Biochemist: A tryptophan in an N-terminal loop marks this site on a DUF4259 domain-containing protein from Intrasporangiaceae.

The target sequence is: MGAWGTGPFQNDEALDFVAAVEEAGRSGRLGALGRPLEHVVRSGDYLIAPDVTEAVAAAGVVGAVLNPTESAGEPGLPEWAAQVPPERLDNELVELARRALRRALQPHDNEAYELWAEAGADAQWQDDVRRVLGWLGDRDD

The starting nanobody is: QVQLVESGGGLVQPGRSLRLSCAASGYTSILYVVAWYRQAPGKQRELVASIFYDGISIYADSVKGRFTISRDNGKNTVYLQMNSLKPEDTAVYYCNVVFTNYWGQGTQVTVSS

Here is the predicted structure of the unmutated complex.
Amino acid sequence: MGAWGTGPFQNDEALDFVAAVEEAGRSGRLGALGRPLEHVVRSGDYLIAPDVTEAVAAAGVVGAVLNPTESAGEPGLPEWAAQVPPERLDNELVELARRALRRALQPHDNEAYELWAEAGADAQWQDDVRRVLGWLGDRDD
Amino acid sequence: QVQLVESGGGLVQPGRSLRLSCAASGYTSILYVVAWYRQAPGKQRELVASIFYDGISIYADSVKGRFTISRDNGKNTVYLQMNSLKPEDTAVYYCNVVFTNYWGQGTQVTVSS
């Protein structure tokens, strides 16, 4: 539907997605997070805005689990993310999230980028995607 | 279902002002990021200004300093104050909830001596 900001959870698609991940239950959540990430990374074609926004939201949850300090207070961050132990996130999922965000940053064949650019907010959106990418960085520092 | 209604357009002389309104009904949250666009005959639709729910505003270079976008969330309305109007501002002005196919029907602004 719509967006109220450029943050990873500041749109209806992202909120619907994280609600669906919660409904998948504790045993299904990691698979549900992985699917939009895999889609964005593996696609050689044009990405529609829901694909990109779901991937950014999925990476946002993974990043928030890895870096609760940096993500604290993020608007719309689902509270259930705090229930996911960071050790449950294998390195493959985390690397998949990084790759998905790097793809989201590419303007080419990217409807989410095009819609934000039409509204003059592409730089703000890309800064928020980079901020989420930072959450996925170094948890030991 | 969201309906957007633009109003406030008209015929004015160069240097004068107009204030456009974009009133929404239906879902209040859908107006969080709203943009004004304009389209002159034979040209592509272009961004004029956009505004986030928290009031952060973005302007096209051609209107900076002359136009001001604002919102009254209690009235579900976004405004575009257009000062120092020029003939090149002549266009149909549309508002849109960003990331949606919700567009108003447009309001004509004509700046002519």

Numbering each chain sequentially, with no antibody scheme, how do they meet?

Structural biologist: The nanobody's CDR1 lies against that tryptophan, target Trp4. CDR3 meets the target helix carrying Trp116, and CDR2 spans loop and helix. All structures and binding effects here are predictions, not measurements, and may be mistaken.

Biochemist: What does Y32A/F99D do?

Structural biologist: Binder Tyr32 rests against target Ala3 and Trp4, and binder Phe99 against Thr53, Ala112, Leu115 and Trp116. Replacing both is a large predicted loss. The nanobody cannot be placed reliably, perhaps because two rings vanish and a charge faces a largely nonpolar patch.

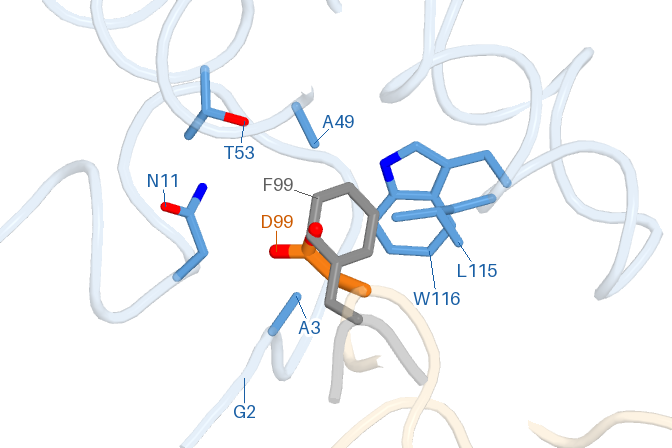
F99D is shown near target Thr53, Leu115 and Trp116, with the old side chain gray, the new one orange and target residues blue. In every panel, a dashed line is a polar contact in that particular model; the discussion ignores those that don't recur across predictions.

Biochemist: And F52W, in CDR2?

Structural biologist: Phe52 touches target Gly5, Thr6, Trp116, Ala121 and Gln124. The design is far inferior by the score, with no dependable binding geometry. The larger indole may not fit between loop and helix.

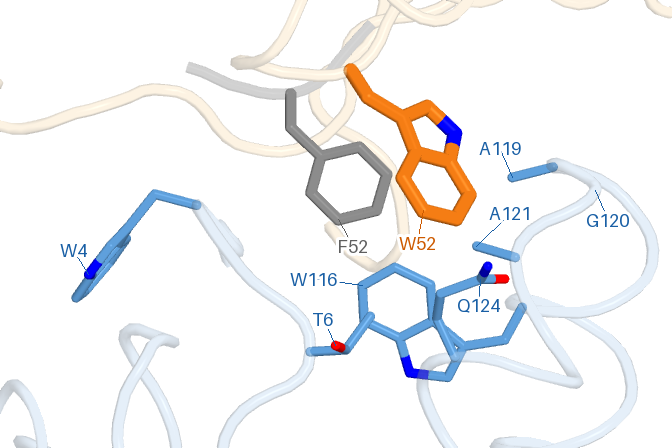
F52W is shown with target Thr6, Trp116, Ala121 and Gln124.

Biochemist: What about Y32R?

Structural biologist: Exchanging the ring beside target Ala3 and Trp4 is predicted to be harmful. Arginine keeps the Trp4 contact and forms a salt bridge with target Asp12, but loses Ala3. The charge pair apparently cannot make up for the ring's fit.

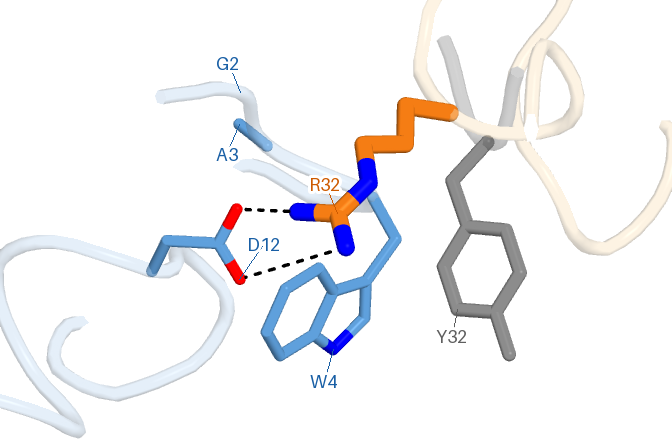
Y32R appears beside target Ala3, Trp4 and Asp12.

Biochemist: How does a hydrophobic replacement, Y32I, fare?

Structural biologist: The same Ala3 and Trp4 contacts are involved, and the design underperforms badly in silico. No trustworthy complex emerges. Hydrophobicity alone seems insufficient, since a branched chain lacks tyrosine's reach and flat face.

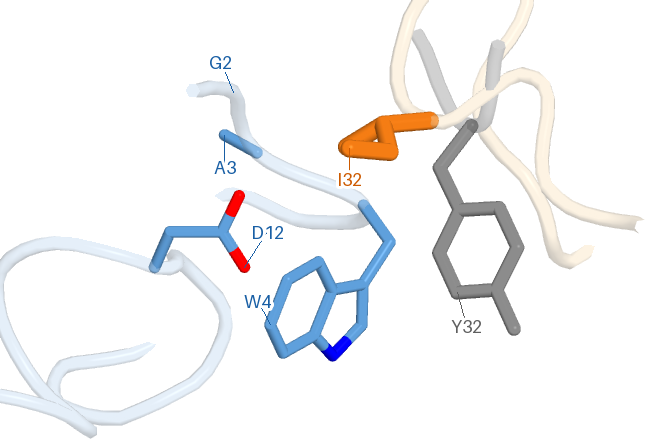
Y32I is drawn with target Gly2, Ala3, Trp4 and Asp12.

Biochemist: And Y32V/F99Y?

Structural biologist: These change the rings facing target Trp4 and Trp116, respectively. The pair is predicted to be very harmful and leaves the binding mode uncertain. Valine may share isoleucine's problem, but the effects cannot be separated.

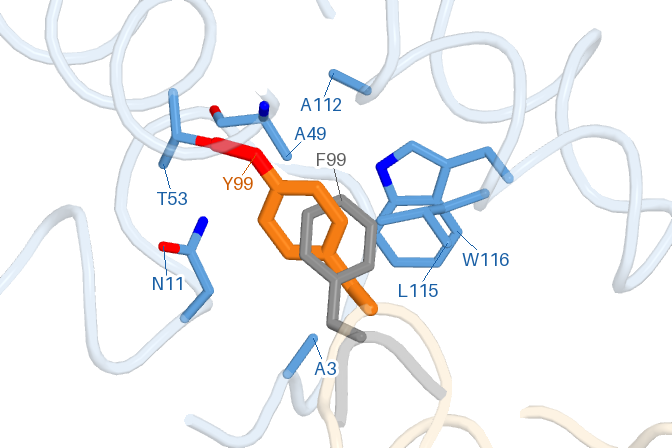
F99Y is shown among target Thr53, Ala112, Leu115 and Trp116.

Biochemist: What happens with L31N/I56R?

Structural biologist: Leu31 in CDR1 has no persistent target contact, and Ile56 in CDR2 only grazes target Gln124. The design outperforms the start in silico and becomes the parent sequence. Asn31 brushes target Trp4, while Arg56 finds no lasting partner. Both peripheral positions become polar, but these contacts don't explain the gain.

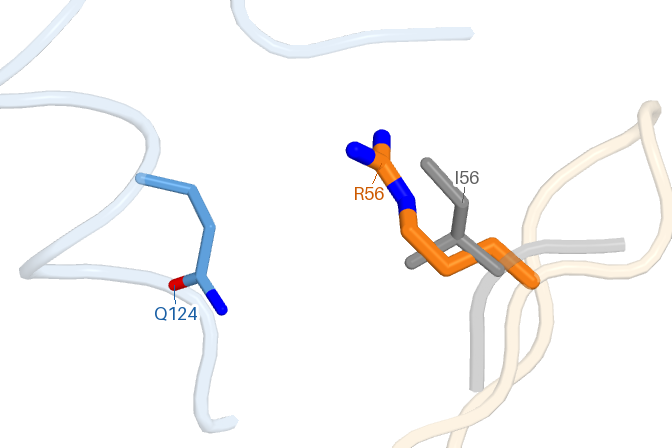
I56R is shown with target Gln124.

Biochemist: On that parent sequence, what does Y32Q do?

Structural biologist: Tyr32 now lies against target Gly2, Ala3, Trp4 and Asp12, hydrogen bonding to the aspartate. With glutamine, the modelled interface deteriorates. Only the Gly2 and Ala3 contacts remain, suggesting that a flexible amide cannot span this surface as the phenol does.

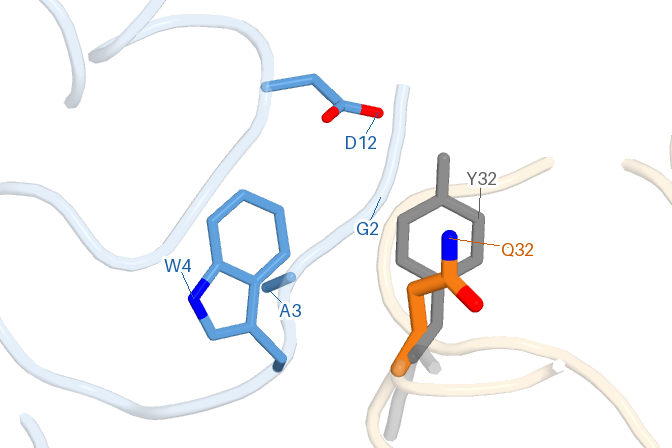
Y32Q appears with target Gly2, Ala3, Trp4 and Asp12.

Biochemist: And the aliphatic pair Y32L/F99V?

Structural biologist: Tyr32 covers the target's N-terminal loop and Asp12, while Phe99 meets its Thr53, Leu115 and Trp116. The predicted loss is large, with no reliable placement. Smaller side chains probably leave these surfaces poorly covered, though each substitution's share is unknown.

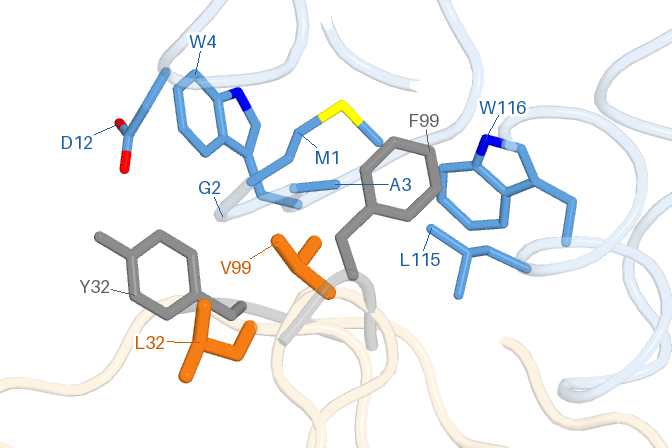
Y32L/F99V is shown with target Trp4, Asp12, Leu115 and Trp116.

Biochemist: What about S50I/V97I?

Structural biologist: Ser50 in CDR2 hydrogen bonds to the backbone of target Ala119, and Val97 in CDR3 has no consistent target contact. The design is far inferior by the score, and its arrangement is unresolved. Isoleucine lacks serine's hydroxyl and may crowd the helix, but extra bulk at 97 could also disturb the nanobody.

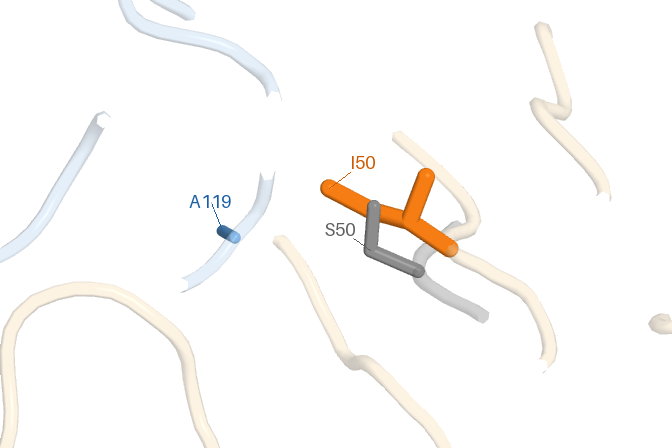
S50I is drawn beside target Ala119.

Biochemist: How does Y32R/I58N compare?

Structural biologist: Tyr32 has its loop and Asp12 contacts, and Ile58 in CDR2 leans on target Gly120 and Ala121. The modelled interface deteriorates sharply. Arg32 retains the loop contacts and forms a salt bridge with Asp12, while Asn58 trades Ala121 for a hydrogen bond to target Gln124. Polar groups must shed water to pair, so these bonds may bring little net benefit.

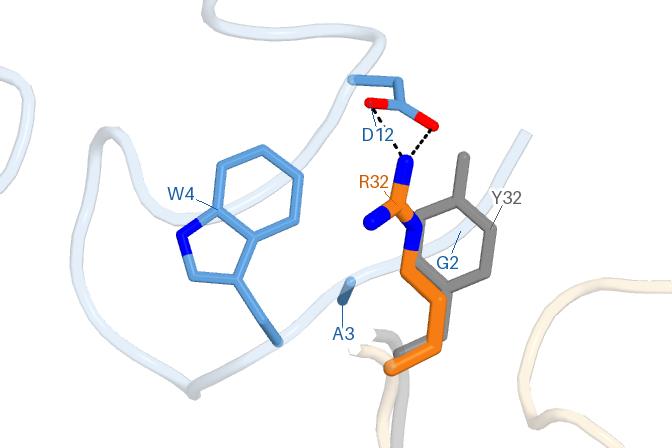
Y32R is shown against target Gly2, Ala3, Trp4 and Asp12.

Biochemist: Y32F/F99Y removes one hydroxyl and adds another. What follows?

Structural biologist: Tyr32 hydrogen bonds to target Asp12, and Phe99 sits against Thr53, Leu115 and Trp116. The swap is predicted to be very harmful. Phe32 keeps the loop contacts but loses Asp12. Tyr99 touches target Ala49, Leu115 and Trp116 and hydrogen bonds to Thr53. The missing Asp12 bond, a hydroxyl in a mostly nonpolar patch, or both could be responsible.

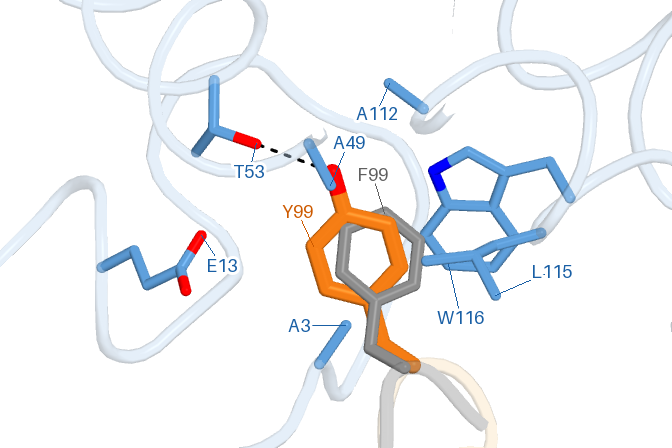
F99Y appears with target Ala49, Thr53, Leu115 and Trp116.

Biochemist: And Y53G, in CDR2?

Structural biologist: Binder Tyr53 only skims target Trp4. The substitution is predicted to be helpful and joins the parent sequence. Gly53 makes a backbone-to-backbone hydrogen bond with Trp4, and binder Ile30 also settles against that tryptophan. Glycine's small size and flexibility probably let the main chain approach more closely.

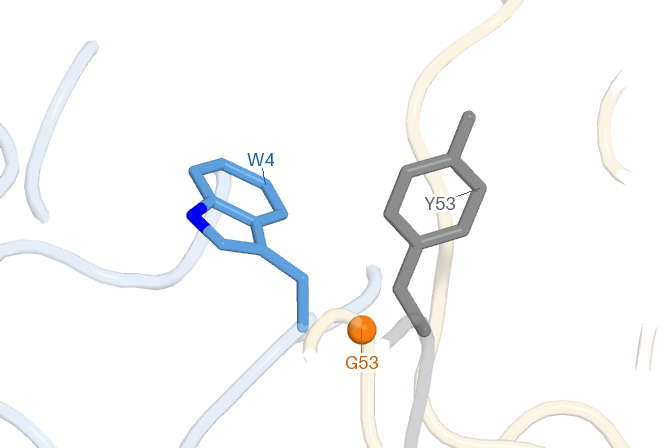
Y53G is shown beside target Trp4.

Biochemist: What does R56Y/I58L do from there?

Structural biologist: Arg56 lightly touches target Gln124, and Ile58 covers Gly120 and Ala121. The design is about level by the score, so the parent sequence stays. Tyr56 lies against Gln124 and hydrogen bonds to it, while Leu58 contacts Ala121 and Gln124. This edge seems to accept alternative arrangements.

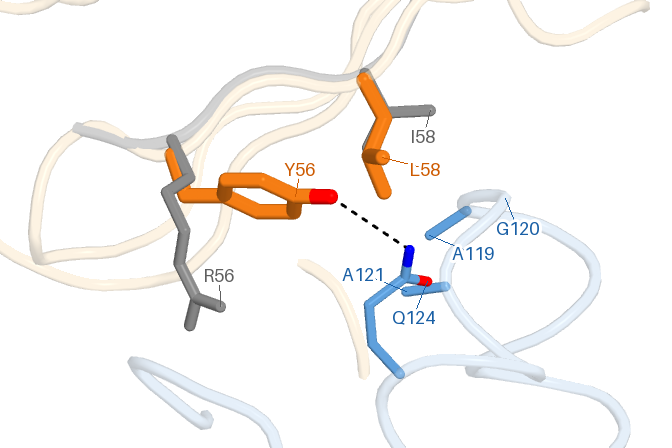
R56Y/I58L is drawn with target Gly120, Ala121 and Gln124.

Biochemist: And F99V by itself?

Structural biologist: Phe99 contacts target Thr53, Ala112, Leu115 and Trp116. Valine brings a large predicted loss. It reaches only Trp116, and binder Phe52 loses target Gly5, although binder Asn101 gains a hydrogen bond to target Glu111. Valine is probably too short to fill the space the phenyl ring occupies.

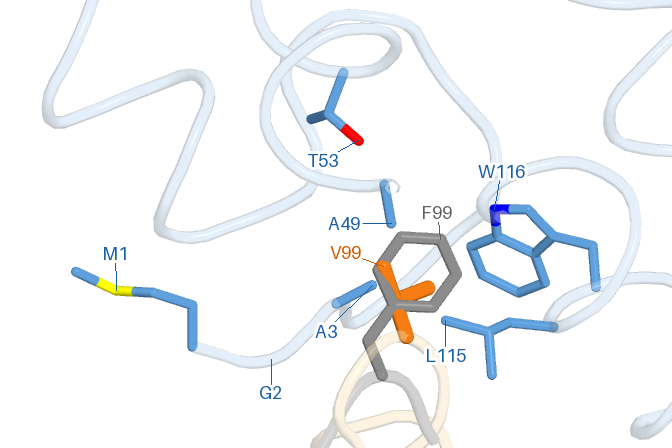
F99V is shown near target Thr53, Leu115 and Trp116.

Biochemist: What about R56A?

Structural biologist: Arg56 has just that glancing contact with target Gln124. Alanine is predicted to be harmless, but offers no gain and is not kept. It has no regular target partner, while binder Phe52 picks up target Trp116. The earlier gain may therefore owe more to L31N, or to removing Ile56, than to arginine itself.

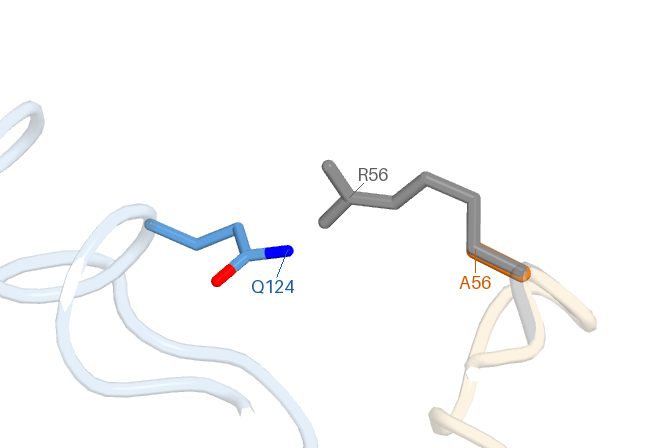
R56A appears with target Gln124.

Biochemist: How does I58N fare alone?

Structural biologist: Ile58 rests on target Gly120 and Ala121. The design roughly matches the parent sequence in silico and is not carried forward. Asn58 keeps Gly120 and hydrogen bonds to Gln124, while binder Phe52 loses target Gly5, so the changes may cancel. This casts suspicion on arginine in Y32R/I58N, though that design has a different parent sequence.

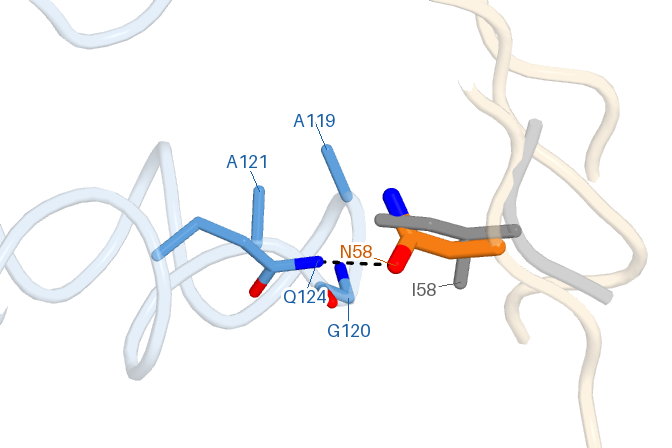
I58N is shown with target Gly120, Ala121 and Gln124.

Biochemist: And V33Y/V98L?

Structural biologist: Val33 in CDR1 shares a backbone hydrogen bond with target Ala3 and touches Trp4 and Trp116. Val98 in CDR3 meets Trp116 and Ala119. There is no clear predicted gain or loss, and the parent sequence stands. Tyr33 keeps the Ala3 bond, contacts Trp116, Ala119 and Ala121, and hydrogen bonds to the Ala119 backbone. Leu98 touches Leu115 and Trp116. Elsewhere, binder Phe99 exchanges target Ala112 for Ala3, Phe52 loses Ala121, and Ile58 loses Gly120. The added bulk seems merely to redistribute contacts.

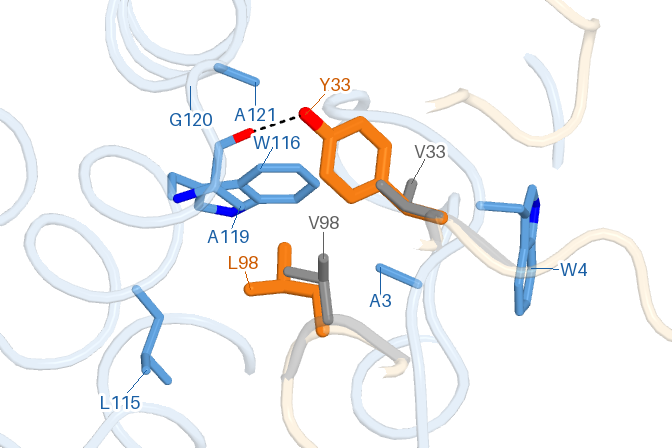
V33Y/V98L is drawn with target Ala3, Leu115, Trp116 and Ala119.

Biochemist: Which design is best overall?

Structural biologist: The one carrying L31N/Y53G/I56R, which is far superior to the start by the score and has a confidently modelled interface.

Its sequence is: QVQLVESGGGLVQPGRSLRLSCAASGYTSINYVVAWYRQAPGKQRELVASIFGDGRSIYADSVKGRFTISRDNGKNTVYLQMNSLKPEDTAVYYCNVVFTNYWGQGTQVTVSS

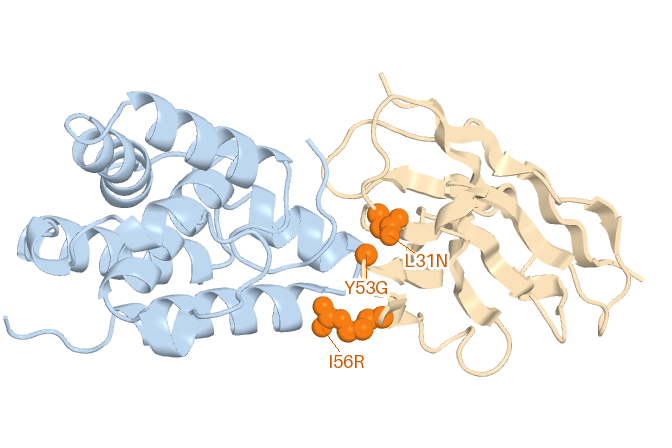
The whole final complex shows the target in pale blue and the binder in pale orange, with L31N/Y53G/I56R as orange spheres.

Biochemist: So what does this target want from a binder?

Structural biologist: The predictions favor tyrosine at binder position 32, covering the target's Trp4 loop and bonding to Asp12, and phenylalanine at 99, against Thr53, Ala112, Leu115 and Trp116. At 52, between loop and helix, they prefer phenylalanine to tryptophan. They also favor a close approach to the target backbone, with binder Val33 bonding to Ala3, Gly53 to Trp4, and the small, polar Ser50 to Ala119. Binder Val98 and framework Tyr37 and Leu47 add contacts along the helix, and framework Arg45 forms a salt bridge with target Glu118.

Binder positions 56 and 58 tolerate both polar and nonpolar side chains, and 33 and 98 accept larger ones together. The predictions argue against replacing Tyr32, shrinking Phe99 or enlarging Phe52. Less certainly, because those substitutions come in pairs, they disfavor polar groups at 99 and bulk at 50. A new salt bridge or side-chain hydrogen bond is not, by itself, a reason to expect tighter binding here.